User: The target is a putative acetyltransferase (polyamine degradation) from Brochothrix.

Target sequence: MHFIQVTTKEQLQEAFKIRFTVFVDEQGVDAAHELDDFDSLGSTAIHLIFVDNEKTIGAARLRFIDDCAKMERICVLAEYRKGGVGRLIMTGLENIARDKQMTFAKLHGQTQAEGFYNKLGYEKSSDIFFEEGIPHIEMKKTL

Starting nanobody sequence: QVQLQESGGGLVQPGGSLRLSCAASGTIVGEHIMGWYRQAPGKERELVASISIDDVPLYAESVEGRFTISRDNVKNTLYLQMNSLKPEDTAMYYCRDNRHESWGQGTQVTVSS

In silico complex, binder last:
């Protein structure tokens, strides 16, 4: 299992397919809201796919705002969510952020995932808010 | 002000083809994520196809291999080529400019014998 930083149109399409499977088809996010202006090869965002045995099983997106890495669109196909894949993804994202000399990482986590992010050293930094009708909290970690 | 005008819908037999067009003004179709969506009676609006500013397409599984999204930046027009049409493709089809969150009025596609 390993990360690939997206640099090609084919890899970007793989990331989009994973995100639509998880966020739109499974979670019911409005398809018209899933993609935004950061979803291009020319944007300042870094897109990533997580690959197991040549199969794309996960995706994520990083944005950099001052010295903070904003981790977005973190998703894994349902059949691959066991066996610590989430931890591997978060460790990989944090390493990329550290290589970019970021001081902090933050994310908008769904409230049911708070415990997972707590175990990785993230701490709640907001009240509950709603994105796409799903309750979220901001969580932050010093890198 | 963004205006999107769909055309090219109609009544067609199963296995037939249609090409939908979305003429845009107040926006540049080559500079934003654009998409085609559809809504059948009694169902929620669903994605049919989108195209990124890098020309990366994304298709619903039910239409992949049969439909092709494209755009002509000179004419400022988004297209949807629909081949091998099936009765389940019957719906109102809408064009969307993702950046401006704008929708067209829709064009009806009806696939019936």
């Amino acid at each position: 299992m390993h990360f690939i930083q997206v640099t090609t149109k084919e890899q970007l399409q793989e990331a989009f397919k994973i995100r639509f499977t998880v966020f739109v088809d499974e979670q019911g996010v409005d398809a018209a809201h899933e993609l935004d202006d950061f979803d291009s090869l020319g944007s300042t965002a870094i897109h990533l796919i997580f690959v197991d045995n040549e199969k794309t099983i996960g995706a994520a997106r990083l944005r950099f705002i001052d010295d903070c890495a904003k981790m977005e669109r973190i998703c894994v196909l349902a059949e691959y969510r066991k066996g610590g894949v989430g931890r591997l993804i978060m460790t990989g994202l944090e390493n990329i952020a550290r290589d970019k000399q970021m001081t902090f990482a933050k994310l908008h986590g769904q409230t049911q995932a708070e415990g997972f992010y707590n175990k990785l050293g993230y701490e709640k930094s907001s009240d509950i808010f709603f994105e796409e009708g799903i309750p979220h909290i901001e969580m932050k970690k010093t890198l | 002000q963004v205006q999107l005008q769909e055309s090219g819908g109609g009544l067609v037999q199963p296995g037939g083809s249609l090409r939908l067009s979305c003429a845009a003004s107040g926006t540049i179709v080559g500079e934003h994520i654009m998409g085609w969506y559809r809504q059948a009676p009694g169902k929620e609006r669903e994605l049919v196809a989108s195209i990124s500013i890098d020309d990366v397409p994304l298709y619903a599984e039910s239409v992949e291999g049969r439909f092709t999204i494209s755009r002509d930046n000179v004419k400022n027009t988004l297209y949807l080529q629909m081949n091998s049409l099936k009765p389940e493709d019957t719906a109102m089809y809408y064009c969307r400019d993702n950046r401006h969150e704008s929708w067209g009025q829709g064009t009806q596609v009806t696939v019936s014998s």

Reply: All structures and binding outcomes here are computed predictions, not measurements.

User: Numbering the nanobody sequentially along its chain, does P57T in CDR2 make it stick better to the target?

Reply: Yes, it improves predicted binding, and this variant becomes the incumbent. The binder's P57 forms a backbone hydrogen bond to the target's Q13, and T57 keeps it. The gains appear elsewhere: the binder's V56 now reaches the target's L12, and its R99 rests against the target's D37. Replacing the rigid proline may let the loop settle more closely.

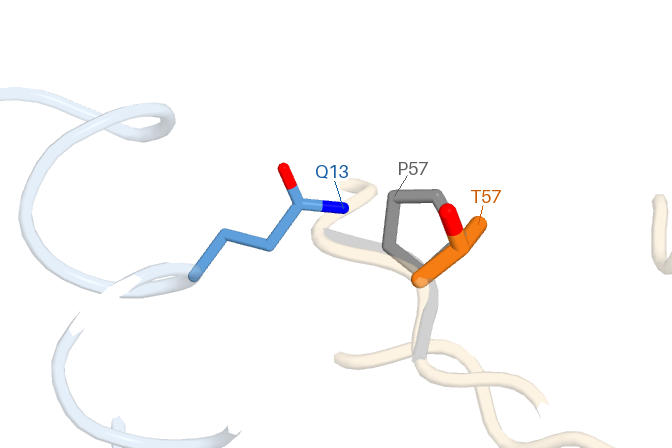
P57T is shown by the target's Q13, with the old side chain in gray, the new one in orange and target residues in blue. Here and below, any dashes link polar atoms that lie close in one sampled model; the text follows the consensus of the predictions, so the two can differ.

User: Is the V56I variant a stronger or weaker binder than the incumbent?

Reply: Neither, it is predicted to be about on par, so the incumbent stays. The binder's V56 in CDR2 sits against the target's K9, L12, Q13 and F16, and I56 meets the same residues. Meanwhile, the binder's L58 loses touch with the target's K17. The patch seems to accept either branched hydrophobic side chain, with no clear reward for the extra carbon.

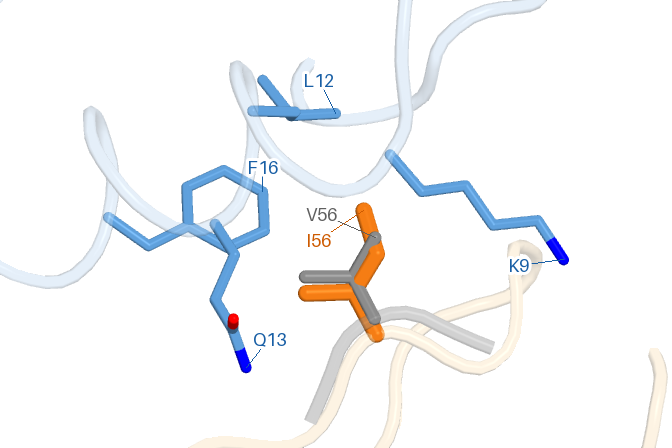
V56I is shown with the target's K9, L12, Q13 and F16.

User: What is the verdict on S52R, D54H, L58V and R99V together?

Reply: Strongly detrimental in the prediction. In the incumbent's CDR2, S52 grazes the target's D39, D54 lies against S40 and L41 and hydrogen-bonds to the L41 backbone, and L58 covers K17 and F20. In CDR3, R99 forms a salt bridge with the target's D37. The variant has no reliable placement, so its contacts cannot be read and no single substitution can be blamed.

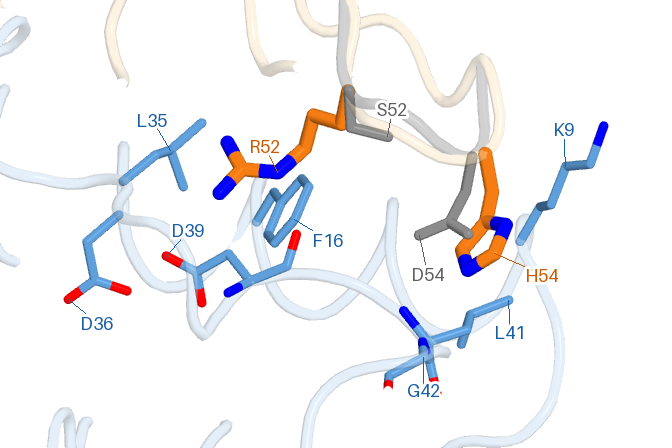
D54H and S52R are overlaid on the earlier design's pose, near the target's K9, F16, L35, D36, D39, L41 and G42.

User: Does the variant with G30S, H32N, T57P and H100Y weaken or strengthen the association?

Reply: It greatly weakens the predicted association. The binder's G30 and H32 in CDR1 and H100 in CDR3 have no lasting target contact, while T57 has its backbone bond to the target's Q13. No dependable pose emerges for the variant. Restoring proline undoes the earlier gain, but the starting design docks with that proline, so it seems an incomplete explanation.

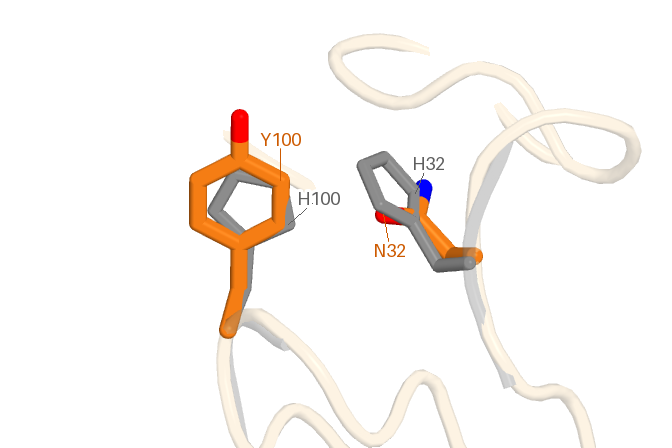
H100Y and H32N are overlaid on the earlier design's pose, with no target residue close enough to be drawn.

User: Do I33K, D54E, V56Q and N98V together make the binder stick better?

Reply: No, they make predicted binding much worse, leaving the docking uncertain. In the incumbent, I33 in CDR1 leans on the target's L35 and D36, and N98 in CDR3 hydrogen-bonds to the L35 backbone. D54 and V56 hold their CDR2 contacts. The variant makes two hydrophobic side chains polar, lengthens the aspartate and removes the asparagine's amide, any of which could contribute.

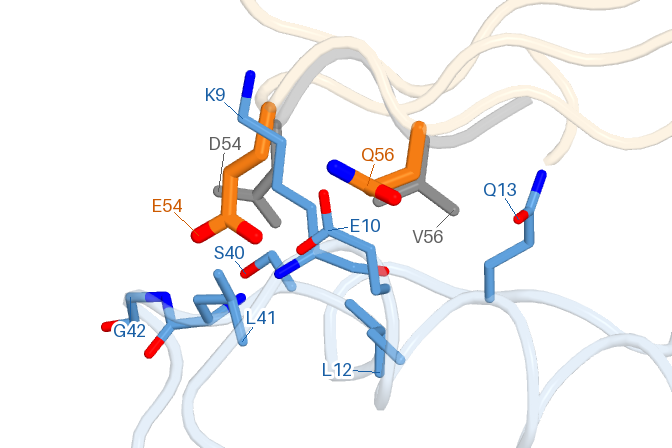
D54E and V56Q are overlaid on the earlier design's pose, near the target's K9, E10, L12, Q13, S40, L41 and G42.

User: Is R99S stronger or weaker than the incumbent?

Reply: Neither, the two are predicted to be about level, and the incumbent keeps R99. That arginine lies against the target's D37 and forms a salt bridge with it, whereas S99 makes a hydrogen bond to the same residue. A neutral polar partner apparently serves D37 about as well as a positive charge.

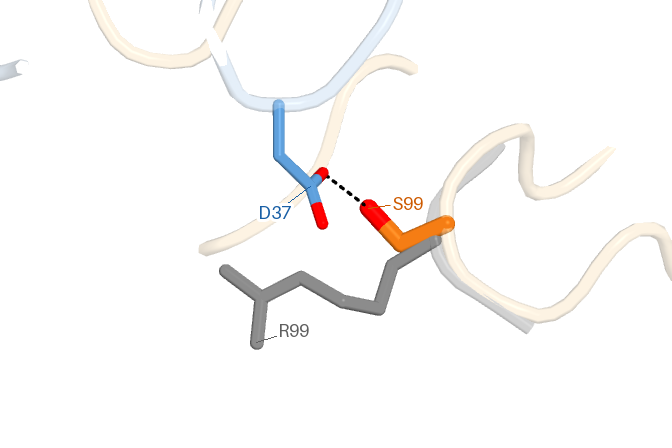
R99S is shown with the target's D37.

User: And the verdict on S52Y?

Reply: Detrimental, by a large predicted margin. The binder's S52 only brushes the target's D39, yet with tyrosine there the complex has no trustworthy pose. A light contact need not mean spare room, and the aromatic ring is probably too bulky for this spot.

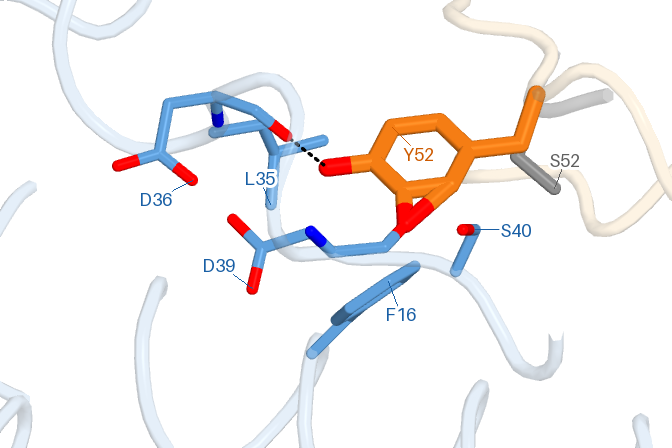
S52Y is shown with the target's F16, L35, D36, D39 and S40.

User: Does L58S weaken or strengthen the association?

Reply: It sharply weakens it in the model. The binder's L58 lies against the target's K17 and F20, while the serine variant cannot be placed with confidence. Leucine can shield a phenyl ring and the carbon stretch of a lysine from water, and serine is likely too short and polar to do so.

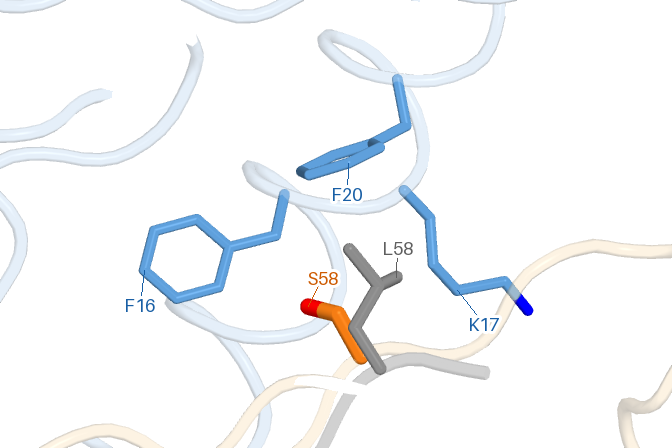
L58S is shown with the target's F16, K17 and F20.

User: Does S52K make the binder stick better?

Reply: No, predicted binding is far worse. Lysine might seem a natural partner for the target's D39, which the binder's S52 skims, but no convincing complex forms. Since tyrosine also fares poorly here, size looks like the shared problem, and a favorable charge does not appear to offset it.

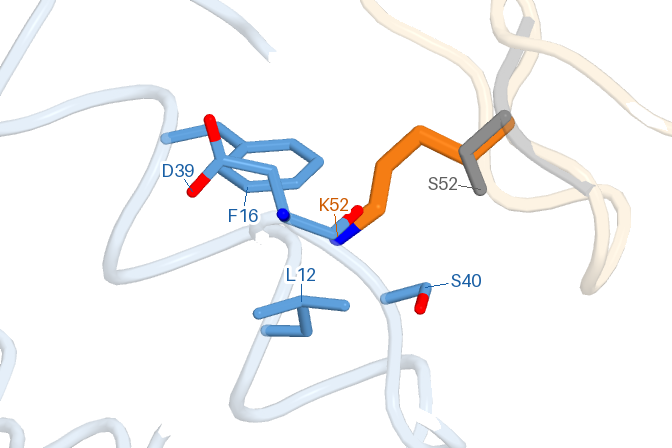
S52K is overlaid on the earlier design's pose, near the target's L12, F16, D39 and S40.

User: Is the variant with I53T, D54Q, D55G and T57F stronger or weaker than the incumbent?

Reply: Much weaker, as modelled. In the incumbent's CDR2, I53 touches the target's S40, D54 engages S40 and L41, D55 just reaches K9, and T57 bonds to Q13 through its backbone. The variant's position on the target is unresolved. Changing size, charge and flexibility together may reshape the loop, but the individual effects cannot be separated.

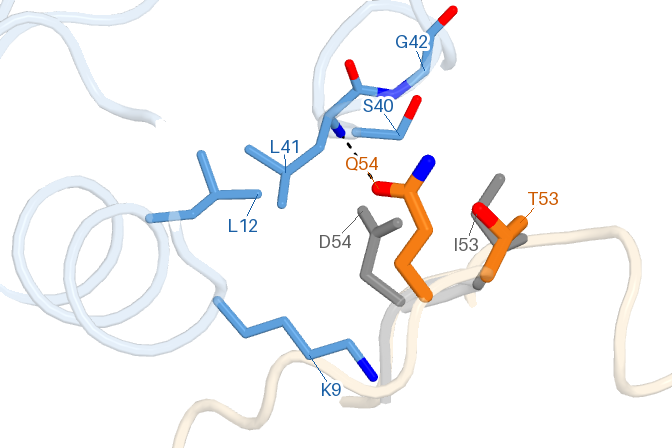
D54Q and I53T are shown with the target's K9, L12, S40, L41 and G42.

User: What is the verdict on D54F?

Reply: Severely detrimental to predicted binding. The binder's D54 nestles against the target's S40 and L41 and hydrogen-bonds to the L41 backbone, whereas the F54 variant finds no credible pose. Phenylalanine is larger and lacks hydrogen-bonding groups on its side chain. The site probably needs aspartate's short polar reach, which also fits the poor showing of the combinations containing histidine, glutamate or glutamine here.

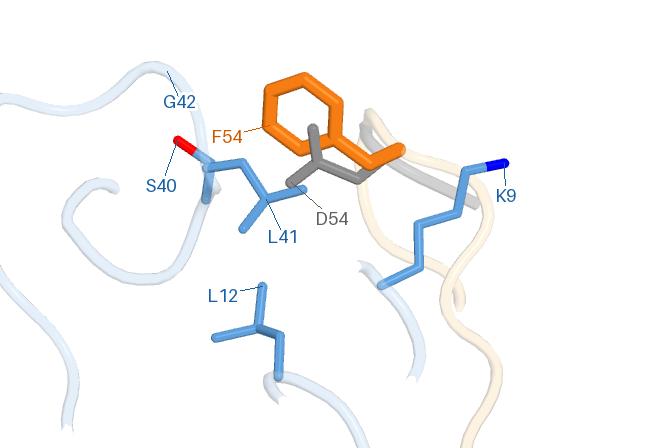
D54F is overlaid on the earlier design's pose, near the target's K9, L12, S40, L41 and G42.

User: Does S52T weaken or strengthen the association?

Reply: It strengthens the predicted association, and this variant becomes the incumbent. Where the binder's S52 has only a faint contact with the target's D39, T52 rests against the target's F16. The binder's T57 also gains a hydrogen bond to Q13. Threonine keeps the hydroxyl and adds just a methyl group, plausibly filling a gap too small for tyrosine or lysine.

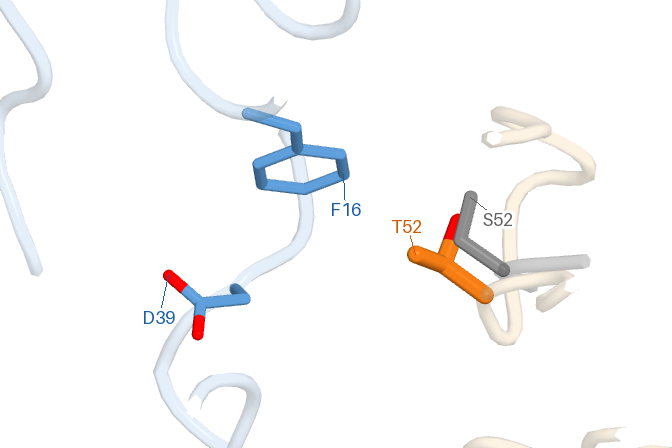
S52T is shown with the target's F16 and D39.

User: Do G30S, S50V, V56I and H100Y together make the binder stick better?

Reply: Yes, they improve predicted binding, and all four pass into the new incumbent. In CDR2, S50 hardly reaches the target's L35, while V50 sits against it, a natural hydrophobic pairing. I56 keeps valine's partners, and binder positions 30 and 100 still make no regular contact. Some interactions disappear: binder T52 with target F16, the added bond from T57 to Q13, and the salt bridge from framework E64 to K17. The L35 contact is a plausible source of the gain, but no variant tests S50V alone.

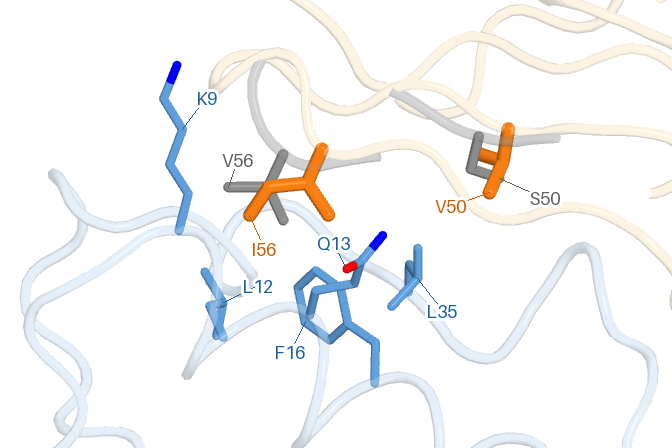
V56I and S50V are shown with the target's K9, L12, Q13, F16 and L35.

User: Is L58G stronger or weaker than the incumbent?

Reply: Far weaker, by prediction. In this incumbent, L58 covers the target's F16 and F20, while G58 keeps no stable contact. Together with the serine result, this suggests that the aromatic patch needs a sizeable hydrophobic partner.

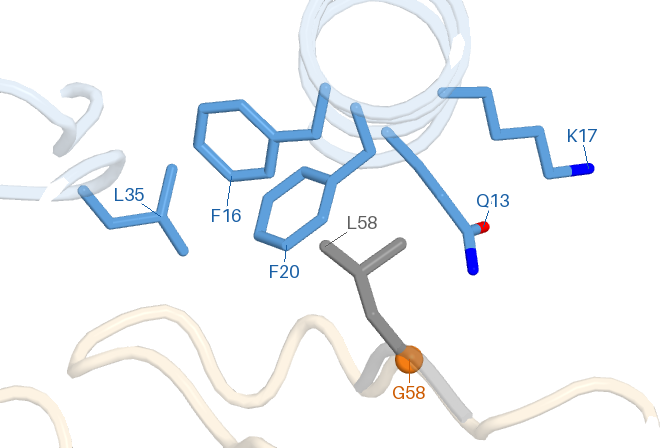
L58G is shown with the target's Q13, F16, K17, F20 and L35.

User: And the verdict on I53Y?

Reply: Heavily detrimental in the prediction, so the incumbent stands. The binder's I53 touches the target's S40, and Y53 keeps that contact and adds a hydrogen bond to it. The binder also regains the T52 contact with the target's F16 and the E64 salt bridge with K17, although D54 no longer rests against L41. The ring may disturb its neighbor, but the contacts do not explain so large a drop.

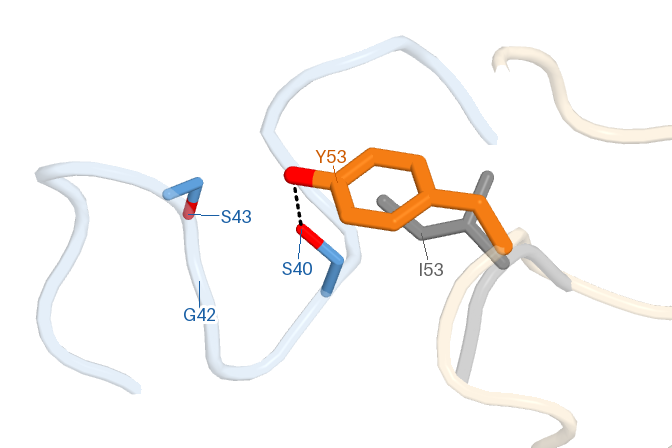
I53Y is shown with the target's S40, G42 and S43.

User: Which design is best overall, and what does this target want from a binder?

Reply: The best carries G30S, S50V, S52T, V56I, P57T and H100Y. It is predicted to bind far better than the starting design, with a confidently modelled interface.

Final sequence: QVQLQESGGGLVQPGGSLRLSCAASGTIVSEHIMGWYRQAPGKERELVAVITIDDITLYAESVEGRFTISRDNVKNTLYLQMNSLKPEDTAMYYCRDNRYESWGQGTQVTVSS

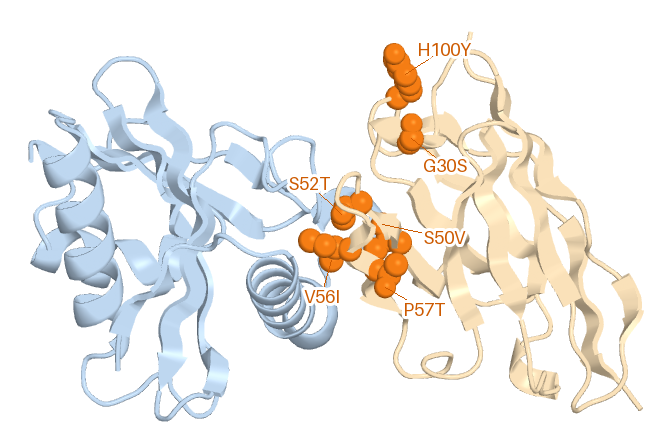
The whole final complex is shown with the target in pale blue, the binder in pale orange and side chains that differ from the start as orange spheres.

The predictions favor a closely fitted CDR2. They favor leucine at binder position 58 over the target's F16 and F20, and valine or isoleucine at 56 against K9, L12, Q13 and F16. Aspartate suits binder position 54, bonding to the target's L41 backbone, with isoleucine at 53 beside S40. Threonine is preferred to serine at 52 and to proline at 57. Valine at 50 against the target's L35 belongs to a favored combination.

Outside CDR2, the binder's I33 meets the target's L35 and D36, while R96 and N98 bond to the backbones of A32 and L35. Framework Y37, L47 and W103 cover the target's F20, A31 and A32. None of these is tested alone. Binder position 99 accepts arginine or serine opposite the target's D37.

The predictions argue against long or bulky side chains at binder position 52, tyrosine at 53, phenylalanine at 54, and serine or glycine at 58.